The target is an HMA domain-containing protein from Bacillaceae.

Target sequence: MNEITVSVAGMKGEDCIQRIESALLSLNGIERALADLKEETVTIVYDEEAVEVSAIMQTIEEAGYQPA

Starting antibody Fv, with heavy chain (HC) and light chain (LC) each numbered sequentially: VH: EVQLVQSGAEVKKPGASVKVSCKASGYIFNYNLIHWVRQAPGQGLEWIGGIYPLRGSTYYRRKFQGRVTMTADTSTSTVYMELSSLRSEDTAVYYCARAHAVSGYLAYWGQGTLVTVSS VL: DVQVTQSPSSLSASVGDRVTITCRSSESLLAYGGKNFLSWYLHKPGKAPQLLIYEASNRASGVPDRFSGSGSGTDFTLTISSLQPEDFATYYCQQYDDLPHTFGQGTKVEIK

Modelled complex:
């Protein structure tokens, strides 16, 4: 299990918390996803053998947000 | 398959409260926001608010702030919307709907619950 | 709050006609990656709303090809290429970019 924290632009309101977390938790291999609107970050705990970081980033983009 | 099943029609007097239930099945309940939308007779669709069961977070349209309470029971996969201090203009069909996990659009809707407020 | 305004409020058309409904947003709904957070719904009396279009242009599952959505930013269009008898309904756009999520006032489509 690895943990990363990603800066995410475009987080406007609290419904973006659900949108980002829900999208990430739908990926196989994601243990935990915690969005922080105040810090504009998402912290992800994931199985590095089941999911690539590139897939995590792409999922954030598909939800309509810009990862850093 | 995703299903949202709402409680039955209610008749209330002005000043009372109503609590409508929405039982969800066919998906992981905690991960999706449930929205509430109503339509009064002769009116359009009006968003009331939503609840994110995983965090217990609620989001209310300003005109309903202070009169609406949304709750979720994860053990029964059921959300509730309670509207207090009812007025005749609250007569409407109330819908619950599930937000899509990735995009947020509303593809799955409950059957609607008619709430009638009359003296 | 982001307001969305539909035009027209109602229209009458014959079976086979091309119908166009517009939705204008007070703020841009364009997000990262070119996504527009606008959806279109069909609503008939006694039934739950039915999703037609999401993200401005994507047809929902089971929706006939005669329905299409277009537009970006602030100006959006729902097109019915050949109106059918079952298309008599009220149509709503909804922005879901920012809270509160808001619906247009609706467009009632009546068959002549």
């Amino acid at each position: 299990m690895n943990e990363i924290t990603v800066s995410v632009a475009g987080m406007k309101g609290e419904d973006c918390i659900q949108r980002i977390e829900s999208a990430l938790l739908s990926l196989n291999g994601i243990e935990r996803a915690l969005a922080d609107l105040k810090e504009e970050t998402v912290t992800i705990v994931y199985d590095e053998e089941a999911v690539e970081v590139s897939a995590i980033m792409q999922t954030i983009e598909e939800a309509g947000y810009q990862p850093a | 398959e995703v299903q949202l099943v709402q409680s039955g029609a209610e008749v209330k007097k002005p000043g009372a409260s109503v609590k409508v239930s929405c039982k969800a099945s066919g998906y992981i309940f905690n991960y999706n926001l449930i929205h509430w939308v109503r339509q009064a007779p002769g009116q359009g669709l009006e968003w009331i608010g939503g609840i994110y069961p995983l965090r217990g977070s609620t989001y209310y349209r300003r005109k309903f702030q202070g009169r609406v309470t949304m709750t979720a029971d994860t053990s029964t996969s059921t959300v509730y919307m309670e509207l207090s201090s009812l007025r005749s203009e609250d007569t409407a069909v109330y819908y619950c709907a599930r937000a899509h996990a990735v995009s947020g659009y509303l593809a799955y809707w409950g059957q609607g619950t008619l709430v009638t407020v009359s003296s | 709050d982001v307001q969305v305004t539909q035009s027209p409020s109602s229209l009458s058309a014959s079976v086979g006609d091309r119908v166009t409904i517009t939705c204008r947003s007070s703020e841009s709904l364009l997000a990262y990656g070119g996504k527009n957070f606008l959806s279109w719904y069909l609503h008939k009396p006694g039934k739950a709303p039915q999703l037609l279009i999401y993200e401005a242009s994507n047809r929902a599952s089971g929706v006939p090809d005669r329905f299409s959505g277009s537009g970006s930013g602030t100006d959006f269009t729902l097109t019915i290429s050949s109106l059918q008898p079952e298309d008599f309904a009220t149509y709503y756009c909804q922005q879901y970019d920012d809270l509160p999520h808001t619906f247009g006032q609706g467009t009632k489509v009546e068959i002549k």

None of these binders has been made or assayed, so all structures and binding effects are predictions.

## Trial 1: LC position 98

The first edit is D to L at LC position 98, in CDR-L3, where the aspartate has no steady contact with the target. It is predicted to be neutral. The leucine rests against target K12, but this contact apparently adds little, and the starting sequence remains the working design.

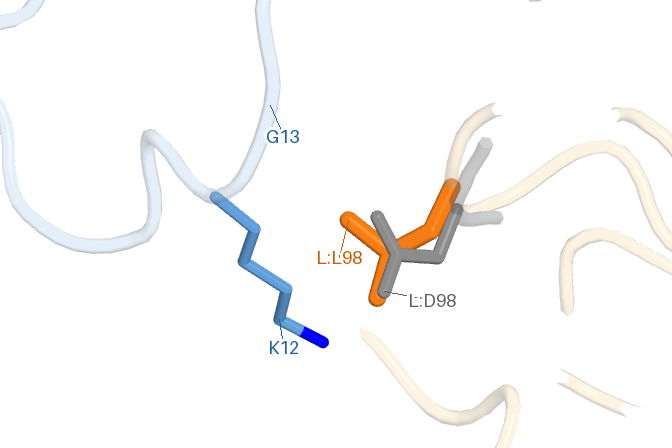
D to L at LC position 98 near target K12 and G13, with the old side chain gray, the new one orange and target residues blue. Throughout, dashed lines are the polar contacts of just the one model drawn; the description keeps to bonds found in a majority of the models.

## Trial 2: LC position 37

LC F37, in CDR-L1, lies against target R19. With F to I at position 37, the antibody is predicted to bind more weakly, so phenylalanine stays. The model cannot place the isoleucine reliably. A flat ring plausibly supports the arginine better than a branched aliphatic group does.

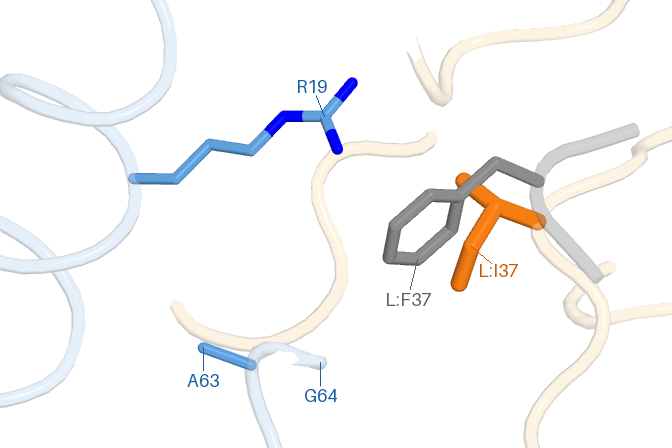
F to I at LC position 37, with target R19, A63 and G64.

## Trial 3: HC position 99

In CDR-H3, A to N at HC position 99 replaces a residue with no consistent target contact. The edit is predicted to be strongly beneficial and enters the working design. The asparagine only grazes target Q18, while HC A101 stops resting against target S22. These contacts do not explain so large a gain; perhaps the amide helps shape the loop.

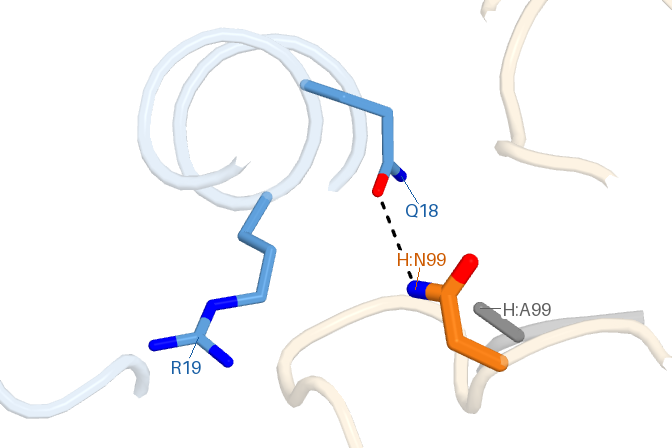
A to N at HC position 99, with target Q18 and R19.

## Trial 4: HC position 59

HC Y59, in CDR-H2, leans on target E14. Changing Y to E at position 59 is expected to hurt, and the edit is dropped. The glutamate still meets E14, but it probably pays for putting a like charge where an aromatic ring sat.

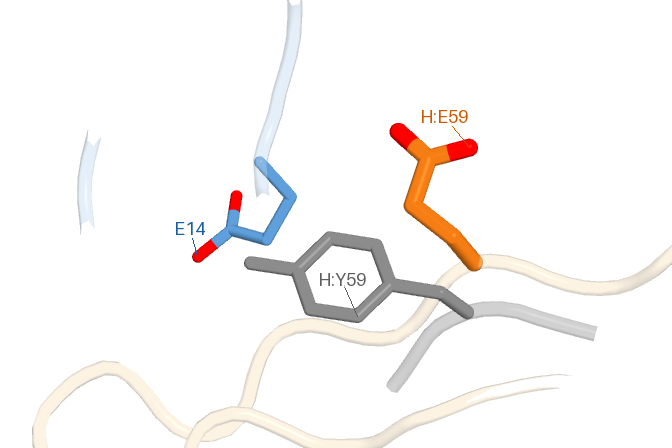
Y to E at HC position 59, with target E14.

## Trial 5: HC position 32

In the working design, HC N32 of CDR-H1 forms a hydrogen bond with target S22. The edit N to S at position 32 leaves predicted binding about the same and is not kept. Serine brushes target Q18 and S22, and HC V102 gains contact with target A63. The lost bond seems either dispensable or offset by that gain.

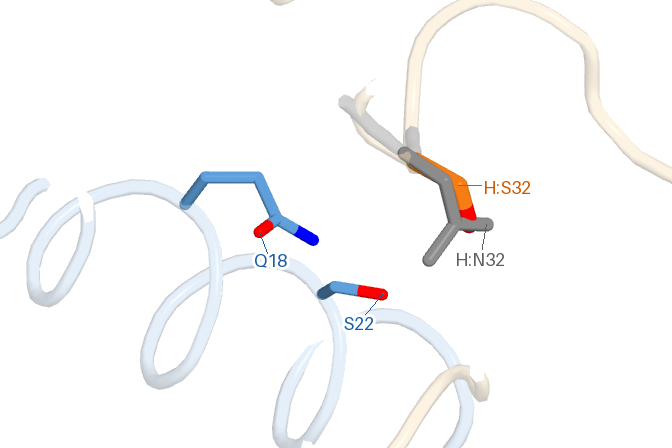
N to S at HC position 32, with target Q18 and S22.

## Trial 6: HC position 52

The edit Y to H at HC position 52 alters a CDR-H2 residue that covers target Q18 and hydrogen-bonds to target E21. By the model, the variant is far less likely to bind, so tyrosine is retained. The new geometry is uncertain, but histidine may be too short to serve both partners.

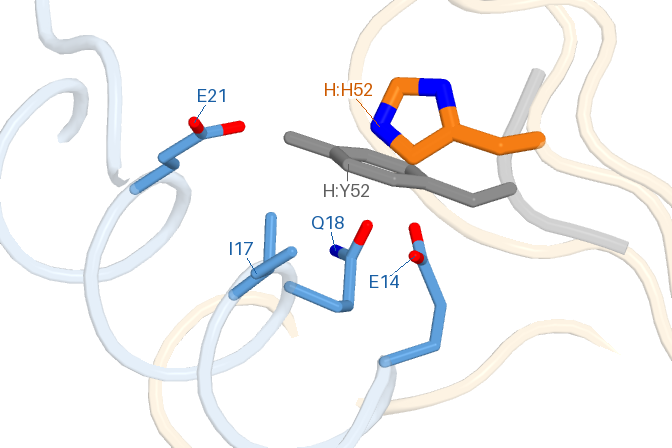
Y to H at HC position 52, with target E14, I17, Q18 and E21.

## Trial 7: LC position 99

LC L99, in CDR-L3, sits against target D15. Changing L to N at position 99 is predicted to be deleterious, and leucine stays. The asparagine makes only glancing contact with target G13, E14 and D15. Even beside acidic residues, a close nonpolar fit appears more useful here than a polar group.

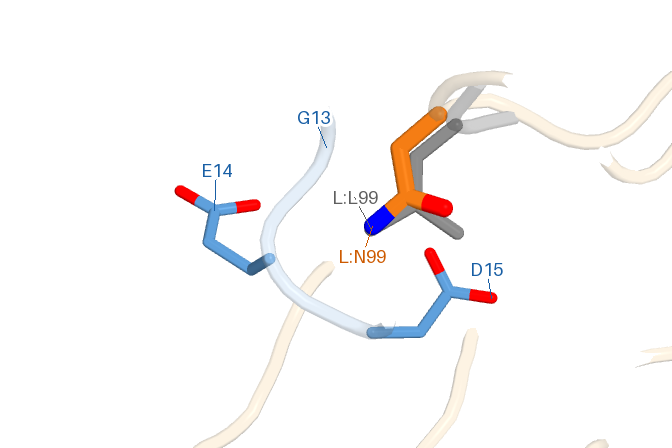
L to N at LC position 99, with target G13, E14 and D15.

## Trial 8: HC position 101

HC A101, in CDR-H3, hydrogen-bonds through its backbone to target S22. The edit A to R at position 101 is expected neither to help nor to hurt and is not adopted. Arginine keeps that bond and lies against target S26, hydrogen-bonding to it too. HC Y52 also gains contact with target I17, and LC D97 with target K12. The cost of ordering a long, flexible side chain may cancel these additions.

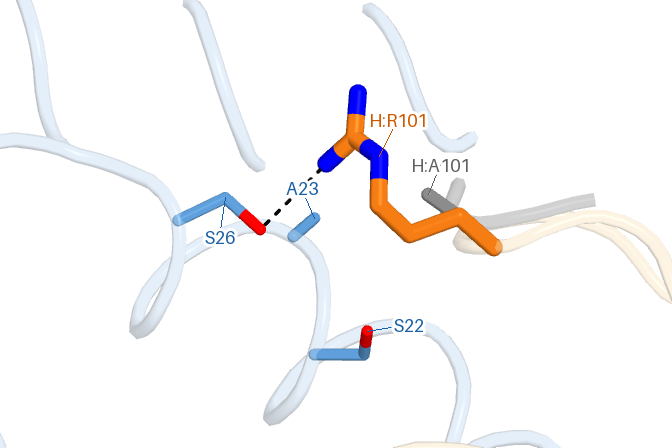
A to R at HC position 101, with target S22, A23 and S26.

## Trial 9: HC position 32

The edit N to H at HC position 32 again replaces the asparagine bonded to target S22. This variant is predicted to bind more tightly and becomes the working design. Histidine settles against S22 and hydrogen-bonds to target S26, one helical turn along. Its ring likely spans the pair in a way that asparagine and serine do not.

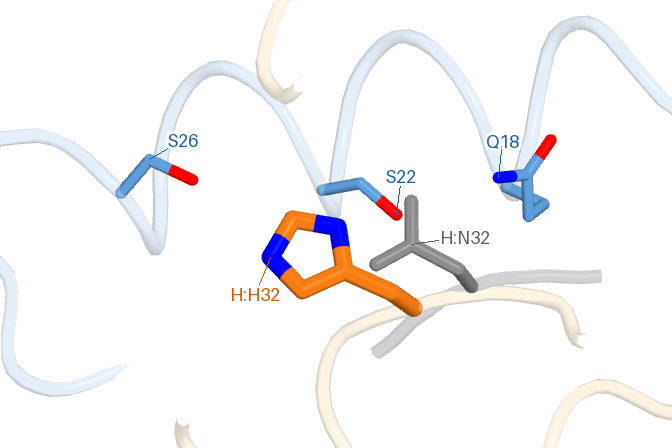
N to H at HC position 32, with target Q18, S22 and S26.

## Trial 10: LC position 98

LC D98 now lightly touches target G13. With D to F at position 98, the model rates binding as less likely, and aspartate remains. The phenylalanine finds no steady partner, and HC H32 loses its fit against target S22. Since leucine is tolerated in trial 1, albeit in an earlier design, the bulky ring is a likelier cause than the lost charge.

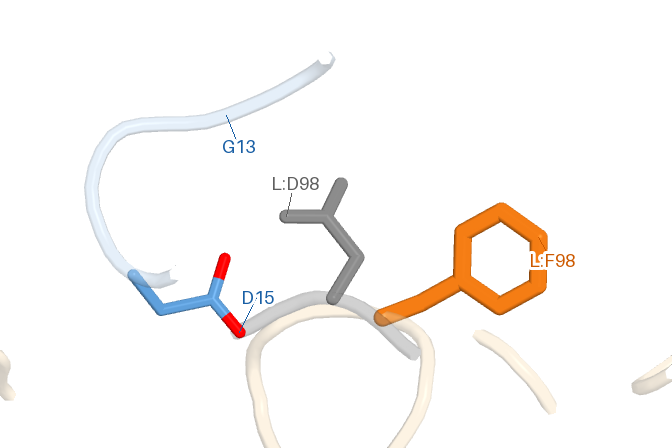
D to F at LC position 98, with target G13 and D15.

## Trial 11: HC position 55

HC R55, in CDR-H2, lies along target I17, forms a salt bridge with target E21 and hydrogen-bonds to the backbone of target A35. Changing R to Y at position 55 is predicted to be severely deleterious and is rejected. Tyrosine merely skims target E21, A33 and L34, and the bond from HC H32 to target S26 disappears. The site seems to need arginine's combination of reach, charge and hydrogen-bond donors.

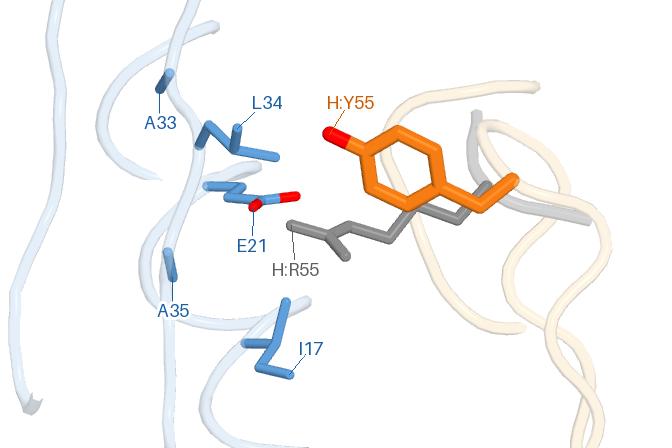
R to Y at HC position 55, with target I17, E21, A33, L34 and A35.

## Trial 12: HC position 99

The edit N to Y at HC position 99 replaces the asparagine that grazes target Q18. Predicted binding is much weaker, so asparagine stays. Tyrosine makes faint contact with target D15, while HC H32 loses its hold on target S22 and S26. A large ring may disturb how the loops sit, in a space that alanine underfills and asparagine fits.

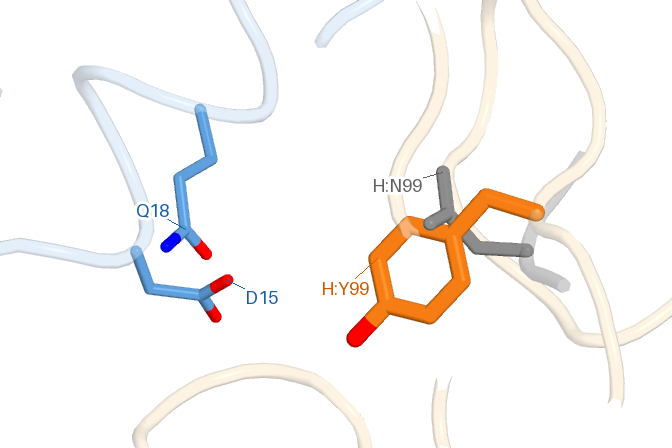
N to Y at HC position 99, with target D15 and Q18.

## Trial 13: HC position 106

HC L106, in CDR-H3, has no stable contact with the target. Changing L to I at position 106 is expected to help, and the working design takes it up. Isoleucine has no steady partner on the target either, so contacts offer no explanation. Branching nearer the backbone might stabilize the base of the loop.

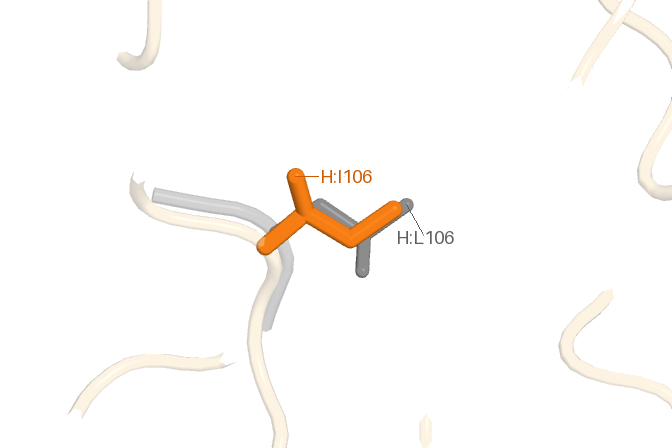
L to I at HC position 106, with no target residue close enough to draw.

## Trial 14: LC position 97

In CDR-L3, D to Y at LC position 97 changes a residue in loose contact with target D15 and R19. The predicted effect is neutral, and the edit is left out. Tyrosine just reaches R19, and LC H101 loses its hydrogen bond to D15. Removing a negative charge near D15 may compensate for that loss.

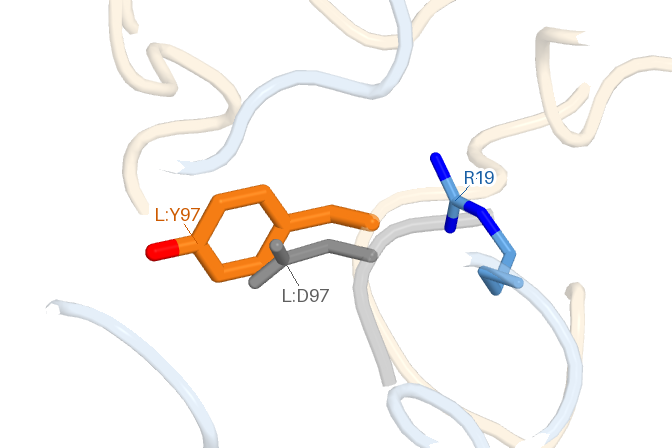
D to Y at LC position 97, with target R19.

## Trial 15: HC position 104

HC G104, in CDR-H3, makes marginal contact with target R19. After G to S at position 104, the antibody is about as likely to bind, by the model, so glycine remains. R19 gains hydrogen bonds with the serine, LC H101 and the backbone of LC D97, and HC Y59 meets target D15. However, HC H32 loses its bond to target S26, and close contact fades between HC R55 and target I17 and between LC F37 and R19. Gains and losses appear to balance.

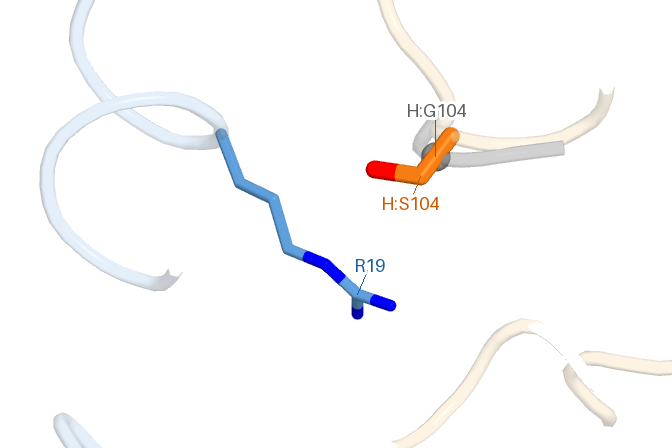
G to S at HC position 104, with target R19.

## Trial 16: HC position 59

The edit Y to W at HC position 59 enlarges the ring beside target E14. It is predicted to be neutral and is not carried forward. Tryptophan maintains the E14 contact, and LC Y32 gains one with target G64. Together with trial 4, this suggests that the position prefers an aromatic surface and accepts either ring.

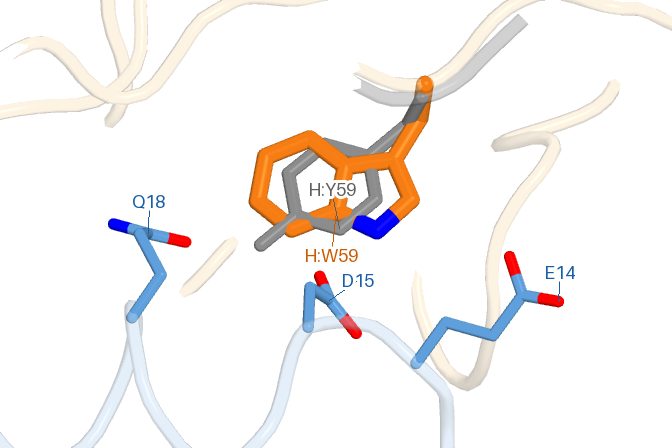
Y to W at HC position 59, with target E14, D15 and Q18.

## What the target wants

The best design of the series carries three HC edits: N to H at position 32, A to N at position 99 and L to I at position 106. It is predicted to bind far more tightly than the start, and its interface is modelled with confidence.

Final sequence: VH: EVQLVQSGAEVKKPGASVKVSCKASGYIFNYHLIHWVRQAPGQGLEWIGGIYPLRGSTYYRRKFQGRVTMTADTSTSTVYMELSSLRSEDTAVYYCARNHAVSGYIAYWGQGTLVTVSS VL: DVQVTQSPSSLSASVGDRVTITCRSSESLLAYGGKNFLSWYLHKPGKAPQLLIYEASNRASGVPDRFSGSGSGTDFTLTISSLQPEDFATYYCQQYDDLPHTFGQGTKVEIK

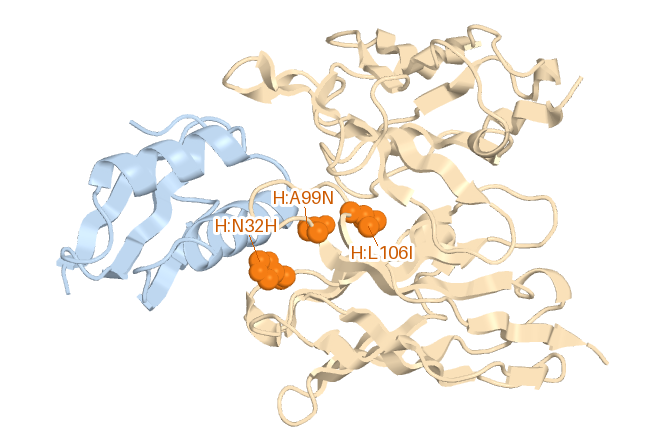
The final complex, with the target pale blue, the binder pale orange and side chains that differ from the start as orange spheres.

The predictions favor a binder that grips the target helix running from E14 to S26. They most strongly support keeping HC Y52 and R55, a long aromatic donor and a cation that converge on target E21. They also favor histidine at HC position 32 across target S22 and S26, an aromatic ring at HC position 59 beside target E14, phenylalanine at LC position 37 against target R19, and leucine at LC position 99 against target D15. HC V102, LC Y32 and LC K35 cover a second target patch between E61 and Q66, though no trial varies them.

Within CDR-H3, the model prefers a modest polar side chain, asparagine, at HC position 99 and isoleucine at HC position 106, despite their scant contact with the target. It disfavors bulky rings at HC position 99 and LC position 98, an acid facing target E14, and smaller replacements for the rings of HC Y52 and LC F37. Extra hydrogen bonds alone, as at HC positions 101 and 104, bring no predicted gain.